Design review of a minibinder against an archaeal RNA-binding protein

A lysine in a glycine-rich loop was the most distinctive residue of the site on this target, an RNA-binding protein from Archaea. Beside it lay a hydrophobic patch built largely of leucines, bordered by a second loop and several acidic side chains.

Target sequence: MTDVEKRLKKMALDPSLDITIRVGKSGLTESLISELDSQLRTRNLVKVKVNRGIADVSSLKDELWQKMAENTSSNIILKRGNIAVFHRK

Starting binder, 91 residues: MALEAALSEERAARELARRFAPFISREDVRRGLRRRPLVSPSERFNVIFYLRLRLRSYLAQARRSKSPRELRRIRREAREALLQLMFVLEQ

Structure prediction before any mutation:
């Protein structure tokens, strides 16, 4: 693991990093993807939460996170519970 | 490669919808079709992916739940998601 990767993971674990995007029943809309894309251009890390009841199995959460990363050409730095932290490539 | 993944996802979604379609009345389908906005082509594959993900989540929730109230909610929401999926697949 590189020094950059270690720093990104420490930043992702920082409790001061706010959740700024929530994924609900409306889903992976163009608006949601555009907002994630926009935040990734202006922030180091973007913390996203999936609402309860949407992906209640960890494998389904992994699929959701991967799809979001693909749509925004970003990397997943951290996955924990109902949250994931993304970083632009 | 992205096109192949999207087509595979649509195929899986059609199989899921076909399996559960007999449990949806013709009136439910007609009512759902009249009240649903069209999905843009650029959103279509993400919408199919998301609706299938939700349905798989509802199935998992139903398997582990013992609460009649929770099971009623799960069934209601799954029916709504299934109708949305059937509508999108027919576009």

The binder laid its third helix across the site and reached that lysine, target Lys25, with a glutamate from its fourth helix. In each round a script mutated the working design, meaning the best binder so far. All structures and binding changes were computed, and none was measured. Mutated residues below belong to the binder, and their contact partners to the target.

Round 1. Tyr50 to His was paired with Glu77 to Asp. The tyrosine had touched target Val23, Gly24, Lys25, Gly27, Leu28, Ile54 and Leu64 and hydrogen-bonded to the Gly24 backbone, while the glutamate formed a salt bridge with Lys25. The variant showed essentially unchanged predicted binding and was not kept. His50 bonded to the backbone of Gly24, Lys25 and Gly27, and Asp77 preserved the bridge. New polar contacts may have offset the lost packing.

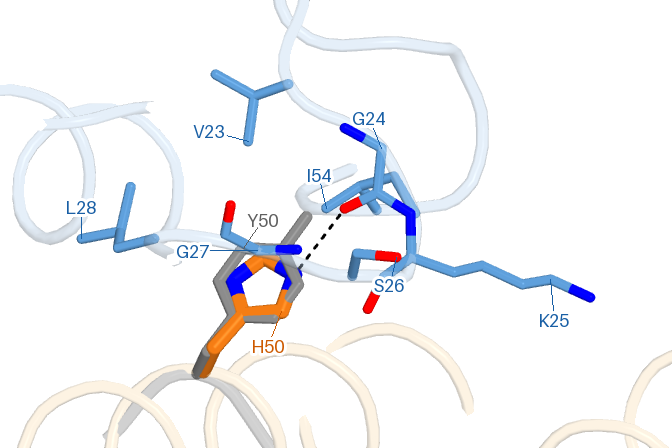
Tyr50 to His near target Gly24, Lys25 and Gly27, with the old side chain gray, the new one orange and target residues blue. Only one of the repeated predictions is pictured each time, with dashes for its possible hydrogen bonds; the text follows the consensus of the predictions, so the two can differ.

Round 2. Asn46 to Tyr came with Phe49 to Trp. Asn46 had touched target Leu28 and hydrogen-bonded to Asn71, and Phe49 had rested against Leu28, Glu63, Leu64 and Lys67. Set against the working design, the variant was predicted to bind far more weakly. It could not be placed reliably on the target. Two enlarged side chains a helical turn apart may have crowded the interface, though neither could be blamed alone.

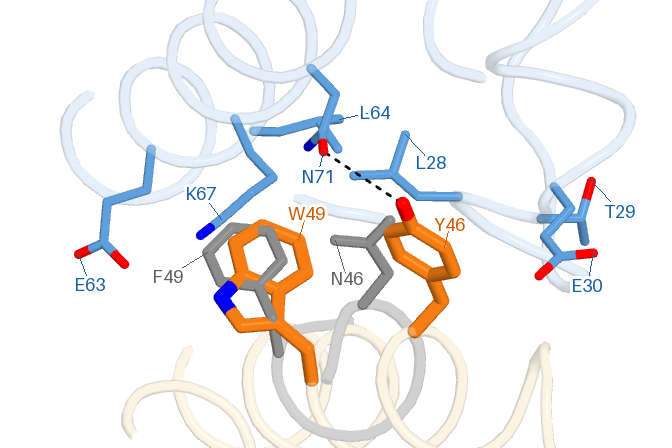
Asn46 to Tyr and Phe49 to Trp, with target Leu28, Leu64, Lys67 and Asn71.

Round 3. The mutations were Leu53 to Tyr and Glu77 to Arg. Leu53 had nestled among target Ile54, Ala55, Leu60 and Leu64, and Glu77 had paired with Lys25. Given both changes, the model expected greatly diminished binding. No dependable bound structure emerged. A bulky phenol in the hydrophobic patch and a positive charge facing Lys25 were both plausible causes.

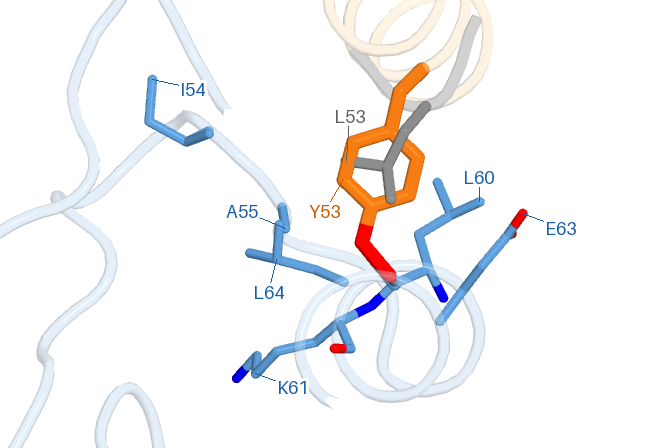
Leu53 to Tyr, with target Ile54, Ala55, Leu60 and Leu64.

Round 4. Arg54 to Asp accompanied Arg56 to Pro. Arg54 had lain against target Lys25 and bonded to its backbone, while Arg56 touched Leu60 and formed a salt bridge with Glu63. The pair seemed to leave predicted affinity much lower. The binder's position became uncertain. Proline probably disturbed the contact helix, and neither replacement offered arginine's reach or positive charge.

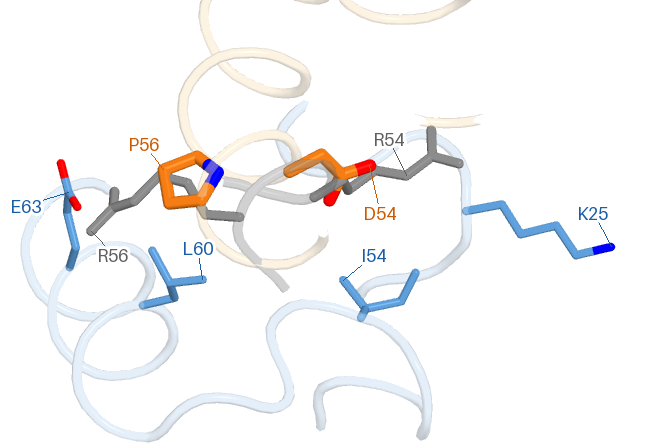
Arg54 to Asp and Arg56 to Pro, with target Lys25, Ile54, Leu60 and Glu63.

Round 5. Leu53 to Phe changed only the residue contacting target Ile54, Ala55, Leu60 and Leu64. For this variant, the modelled strength of binding shrank sharply. The model found no convincing arrangement of the complex. Since phenylalanine is also hydrophobic, the result suggested that this patch was sensitive to size and shape.

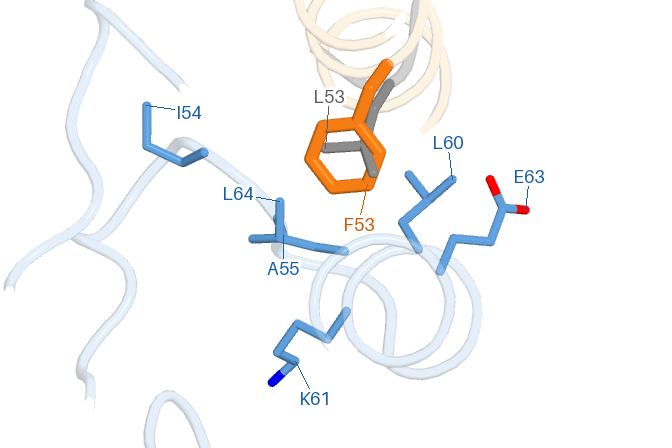
Leu53 to Phe among target Ile54, Ala55, Leu60 and Leu64.

Round 6. Arg54 to Tyr replaced the side chain that lay along target Lys25 and bonded to its backbone. After this mutation, the binder was predicted to bind much more loosely. Tyr54 touched Lys25 and Ile54 without making the hydrogen bond, and binder Glu43, Tyr50 and Leu53 also gave up contacts. A rigid ring may have shifted the helix where a flexible arginine could adapt to the loop.

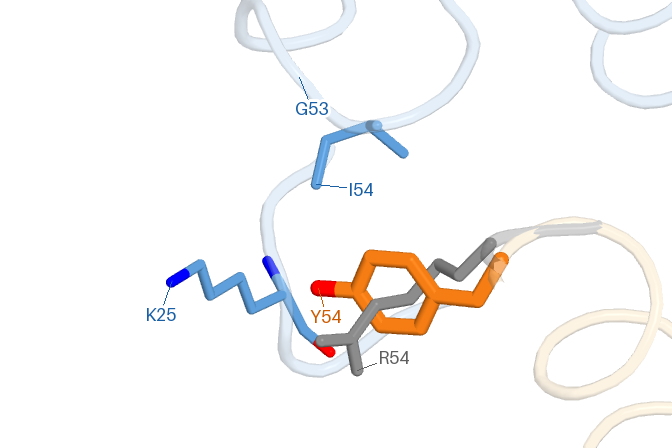
Arg54 to Tyr beside target Lys25, Gly53 and Ile54.

Round 7. Glu43 to Arg reversed the charge of a residue that had touched target Glu30 and bonded to its backbone, with the two acids close together. The variant showed reduced predicted binding. Arg43 still touched Glu30 but formed neither that bond nor a salt bridge, and binder Tyr50 lost contact with target Leu28. Arginine's geometry may have kept it from exploiting the opposite charge.

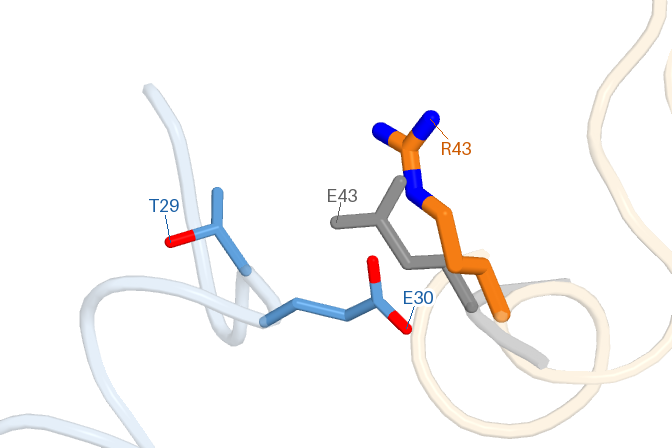
Glu43 to Arg beside target Thr29 and Glu30.

Round 8. Arg54 to Gln and Arg56 to Asn replaced the partner of target Lys25 and the partner of Leu60 and Glu63, respectively. Compared with the working design, the variant bound far more weakly in the model. Gln54 only grazed Lys25 and Ile54. Asn56 kept Leu60, but the Glu63 salt bridge passed to binder Arg52, and binder Tyr50 and Leu53 lost some packing. The shorter, neutral side chains probably could not secure the edges of the site.

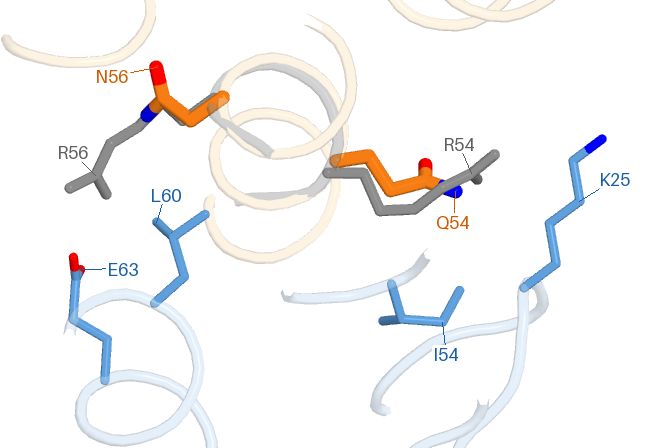
Arg54 to Gln and Arg56 to Asn, with target Lys25, Ile54, Leu60 and Glu63.

Round 9. Tyr50 to Ser exchanged the ring that spanned the target's glycine-rich loop, Ile54 and Leu64 for a small polar side chain. Given this mutation, the model expected roughly unaltered binding, and the working design stayed. Ser50 touched Gly27 and bonded to the Leu28 backbone, while binder Ser57 gained a bond to the target Gly53 backbone. As with histidine, backbone bonds appeared to compensate for lost packing.

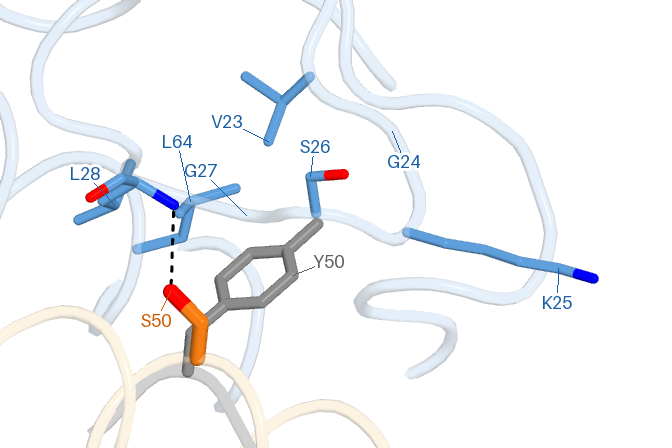
Tyr50 to Ser, with target Val23 through Leu28 and Leu64.

Round 10. Ala60 to Trp enlarged a residue that had only brushed target Val57. This seemed to leave computed affinity about where it was, and the mutation was not kept. Trp60 lay against Asp56 and Val57, but binder Arg64 lost its salt bridge to Asp56, and binder Tyr50 parted from target Leu28. The gains and losses may have cancelled.

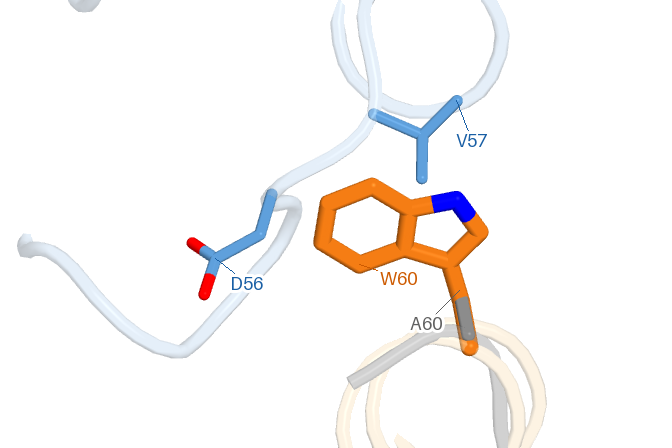
Ala60 to Trp beside target Asp56 and Val57.

Round 11. Tyr50 to Thr again replaced the ring that covered the target's glycine-rich loop and bonded to the Gly24 backbone. For this variant, predicted binding strength shrank. Like serine, Thr50 touched Gly27 and bonded to the Leu28 backbone, but binder Ser57 and Gln61 lost their bonds to the backbone of target Ile54 and Gly53. Threonine's branched side chain, less comfortable in a helix, may have altered how the helix sat.

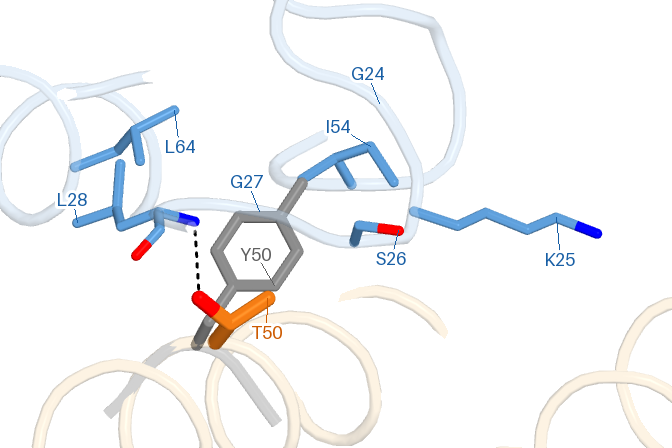
Tyr50 to Thr, with target Gly24 through Leu28, Ile54 and Leu64.

Round 12. Leu53 to Met was combined with Gln61 to Arg. Leu53 had contacted target Ile54, Ala55, Leu60 and Leu64, while Gln61 touched Asp56 and bonded to the Gly53 backbone. After these mutations, the binder was expected to bind far more loosely. No trustworthy complex was available to inspect. Losing leucine's shape would fit round 5, but the arginine could also have been responsible.

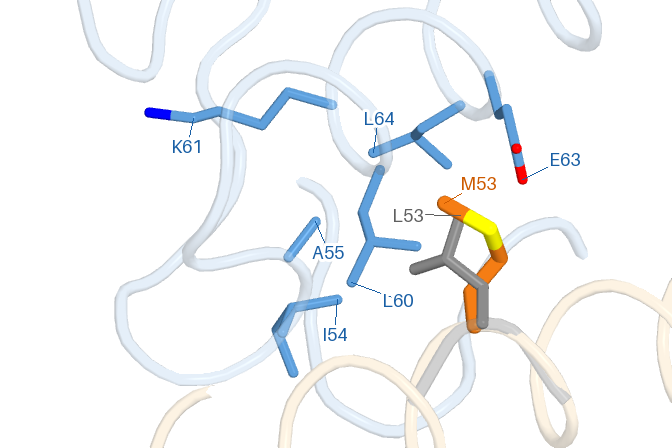
Leu53 to Met among target Ile54, Ala55, Leu60 and Leu64.

Round 13. Ser57 to Asn lengthened a residue that had hydrogen-bonded to the backbone of target Ile54 and Asp56. The variant showed improved predicted binding and became the working design. Asn57 bonded to the backbone of Gly53 and Asp56 and to the Asp56 side chain, and it fitted against Ile54, Ala55, Asp56 and Leu60. Its amide, able to donate and accept hydrogen bonds, apparently suited this loop enough to outweigh some packing lost by binder Tyr50 and Leu53.

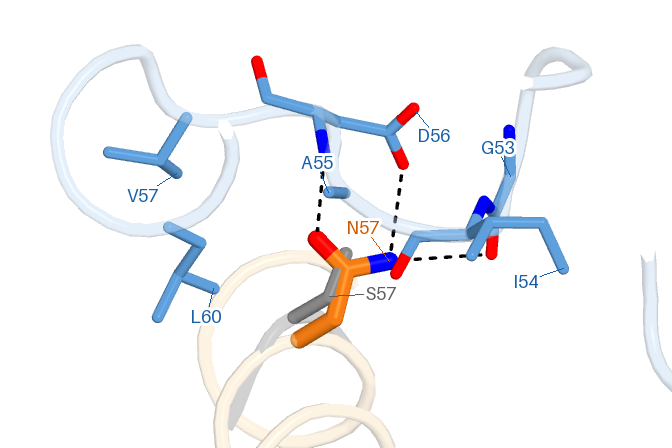
Ser57 to Asn, with target Gly53 through Val57 and Leu60.

Round 14. Phe49 to Glu replaced the ring lying against target Leu28, Glu63, Leu64 and Lys67. Relative to the new working design, the variant was predicted to bind far more weakly. Its placement was too uncertain to assign contacts. Burying a carboxylate beside the leucines and Glu63 probably cost more than any pairing with Lys67 could return.

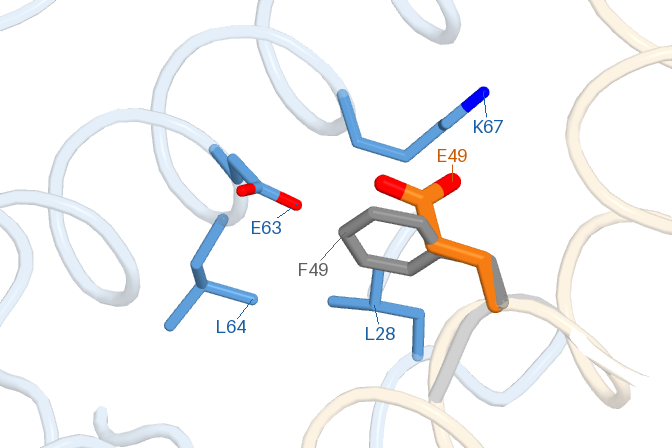
Phe49 to Glu, overlaid on the earlier design's pose, with target Leu28, Glu63, Leu64 and Lys67.

Round 15. Phe49 to Leu put an aliphatic side chain where the ring had met target Leu28, Glu63, Leu64 and Lys67. Given this change, the model expected severely diminished binding. Again it settled on no reliable complex. Hydrophobicity alone seemed insufficient, perhaps because a broad, flat ring was needed to cover both the leucines and the carbon stems of Glu63 and Lys67.

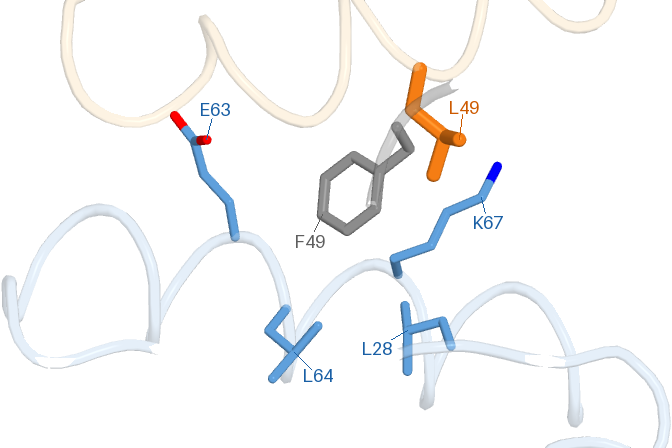
Phe49 to Leu, with target Leu28, Glu63, Leu64 and Lys67.

Round 16. Ser8 to Arg came with Ala60 to Ile. Ser8, in the first helix, had made no lasting target contact, and Ala60 had scarcely reached Val57. The pair appeared to leave predicted affinity higher, and both mutations entered the working design. Ile60 rested against Val57, while Arg8 found no stable partner on the target. Added hydrophobic contact was the more visible explanation, but neither mutation was tested alone.

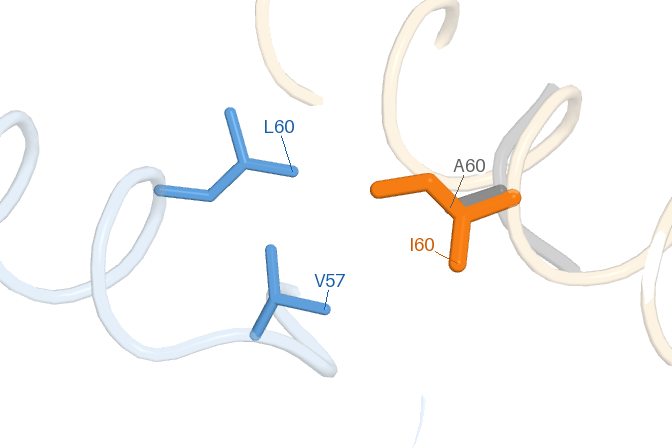
Ala60 to Ile beside target Val57 and Leu60.

Round 17. Phe49 to Trp was paired with Leu59 to Val. Phe49 had touched target Leu28, Glu63, Leu64 and Lys67, and Leu59 had no persistent target contact. For this variant, the computed strength of binding fell. Trp49 kept the same partners, but binder Asn46 lost target Leu28 and Asn71, and binder Tyr50 lost Leu64. The larger ring may have displaced its neighbours, although Val59, still off the interface, could have affected the helix.

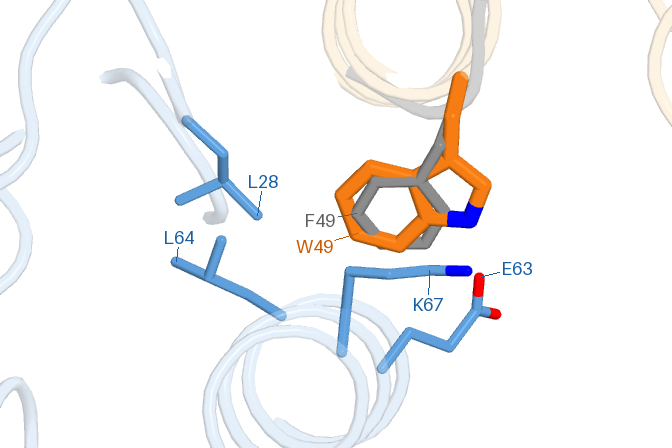
Phe49 to Trp, with target Leu28, Glu63, Leu64 and Lys67.

Round 18. Glu43 to Gln neutralised the acid that touched target Glu30 and bonded to its backbone. After this mutation, the binder was predicted to bind much as before, and Glu43 was retained. Gln43 touched Glu30 without the backbone bond, while binder Ser40 gained a hydrogen bond to Glu30. That bond and the relief of charge repulsion may have balanced the loss.

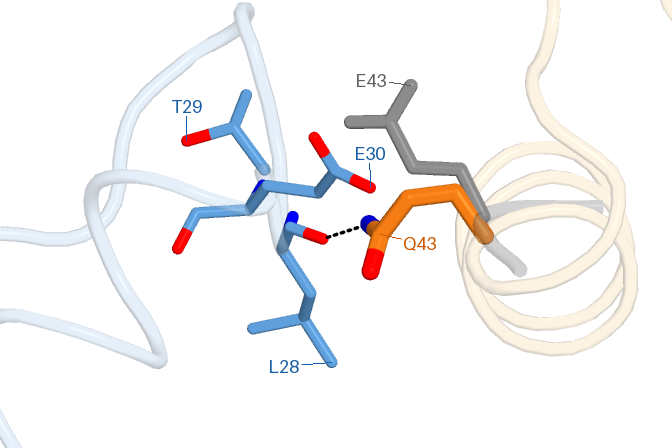
Glu43 to Gln beside target Leu28, Thr29 and Glu30.

Round 19. Phe49 to Trp was combined with Tyr50 to Thr. Phe49 had contacted target Leu28, Glu63, Leu64 and Lys67, while Tyr50 touched Val23, Gly27, Ile54 and Leu64 and bonded to the Gly24 backbone. The variant showed reduced binding in the model. Trp49 kept phenylalanine's partners, and Thr50 touched Gly27 and bonded to the Leu28 backbone. Binder Asn46 lost its bond to target Asn71, as in round 17, but threonine had been unfavorable alone, so either mutation could have contributed.

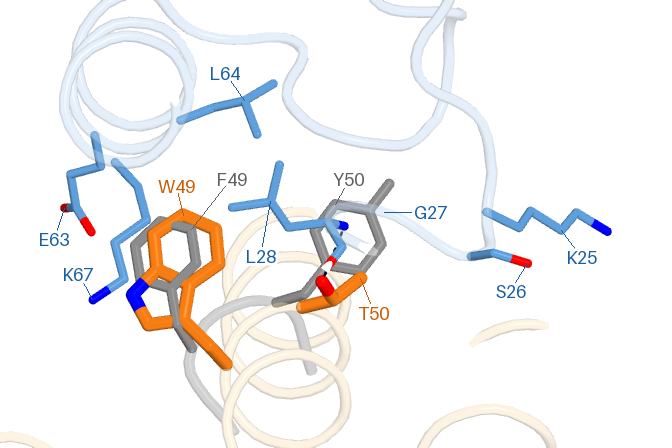
Phe49 to Trp and Tyr50 to Thr, with target Gly27, Leu28, Glu63, Leu64 and Lys67.

The best design overall came from round 16 and carried Ser8 to Arg, Ser57 to Asn and Ala60 to Ile. It was predicted to bind better than the starting binder, and its interface was modelled with confidence.

Final binder: MALEAALREERAARELARRFAPFISREDVRRGLRRRPLVSPSERFNVIFYLRLRLRNYLIQARRSKSPRELRRIRREAREALLQLMFVLEQ

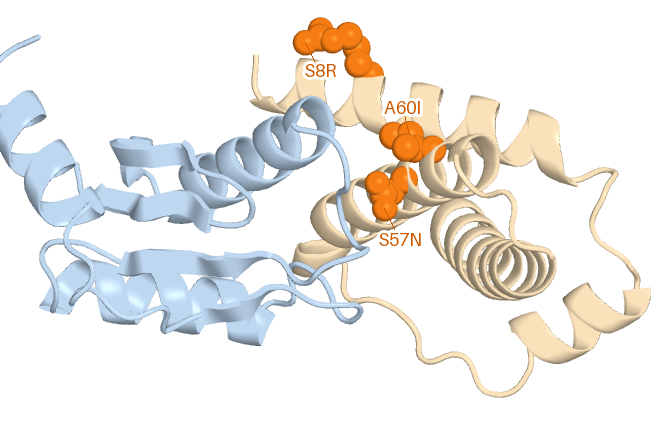
The final complex, with the target pale blue, the binder pale orange and side chains that differ from the start as orange spheres.

The predictions favored a helix with a closely fitted hydrophobic centre: binder Phe49 against target Leu28, Leu64 and their charged neighbours, and binder Leu53 against target Leu60 and Leu64. Asparagine at binder position 57, bonding to the target loop from Gly53 to Asp56, gave the only gain traced to a single mutation. Isoleucine at position 60, against target Val57, was favored in company with Arg8. The model also preferred to keep the long, flexible arginines at positions 54 and 56, although the latter was never changed alone.

Binder position 50 allowed tyrosine, serine or, alongside Asp77, histidine, each bonding to the backbone of the glycine-rich loop. Position 43 accepted glutamate or glutamine, and either acid at 77 reached target Lys25. The predictions argued against threonine at 50, arginine at 43 and, less directly, proline within the contact helix. Above all, they disfavored every variant that replaced Phe49, Leu53 or Arg54, even when one hydrophobic side chain simply stood in for another.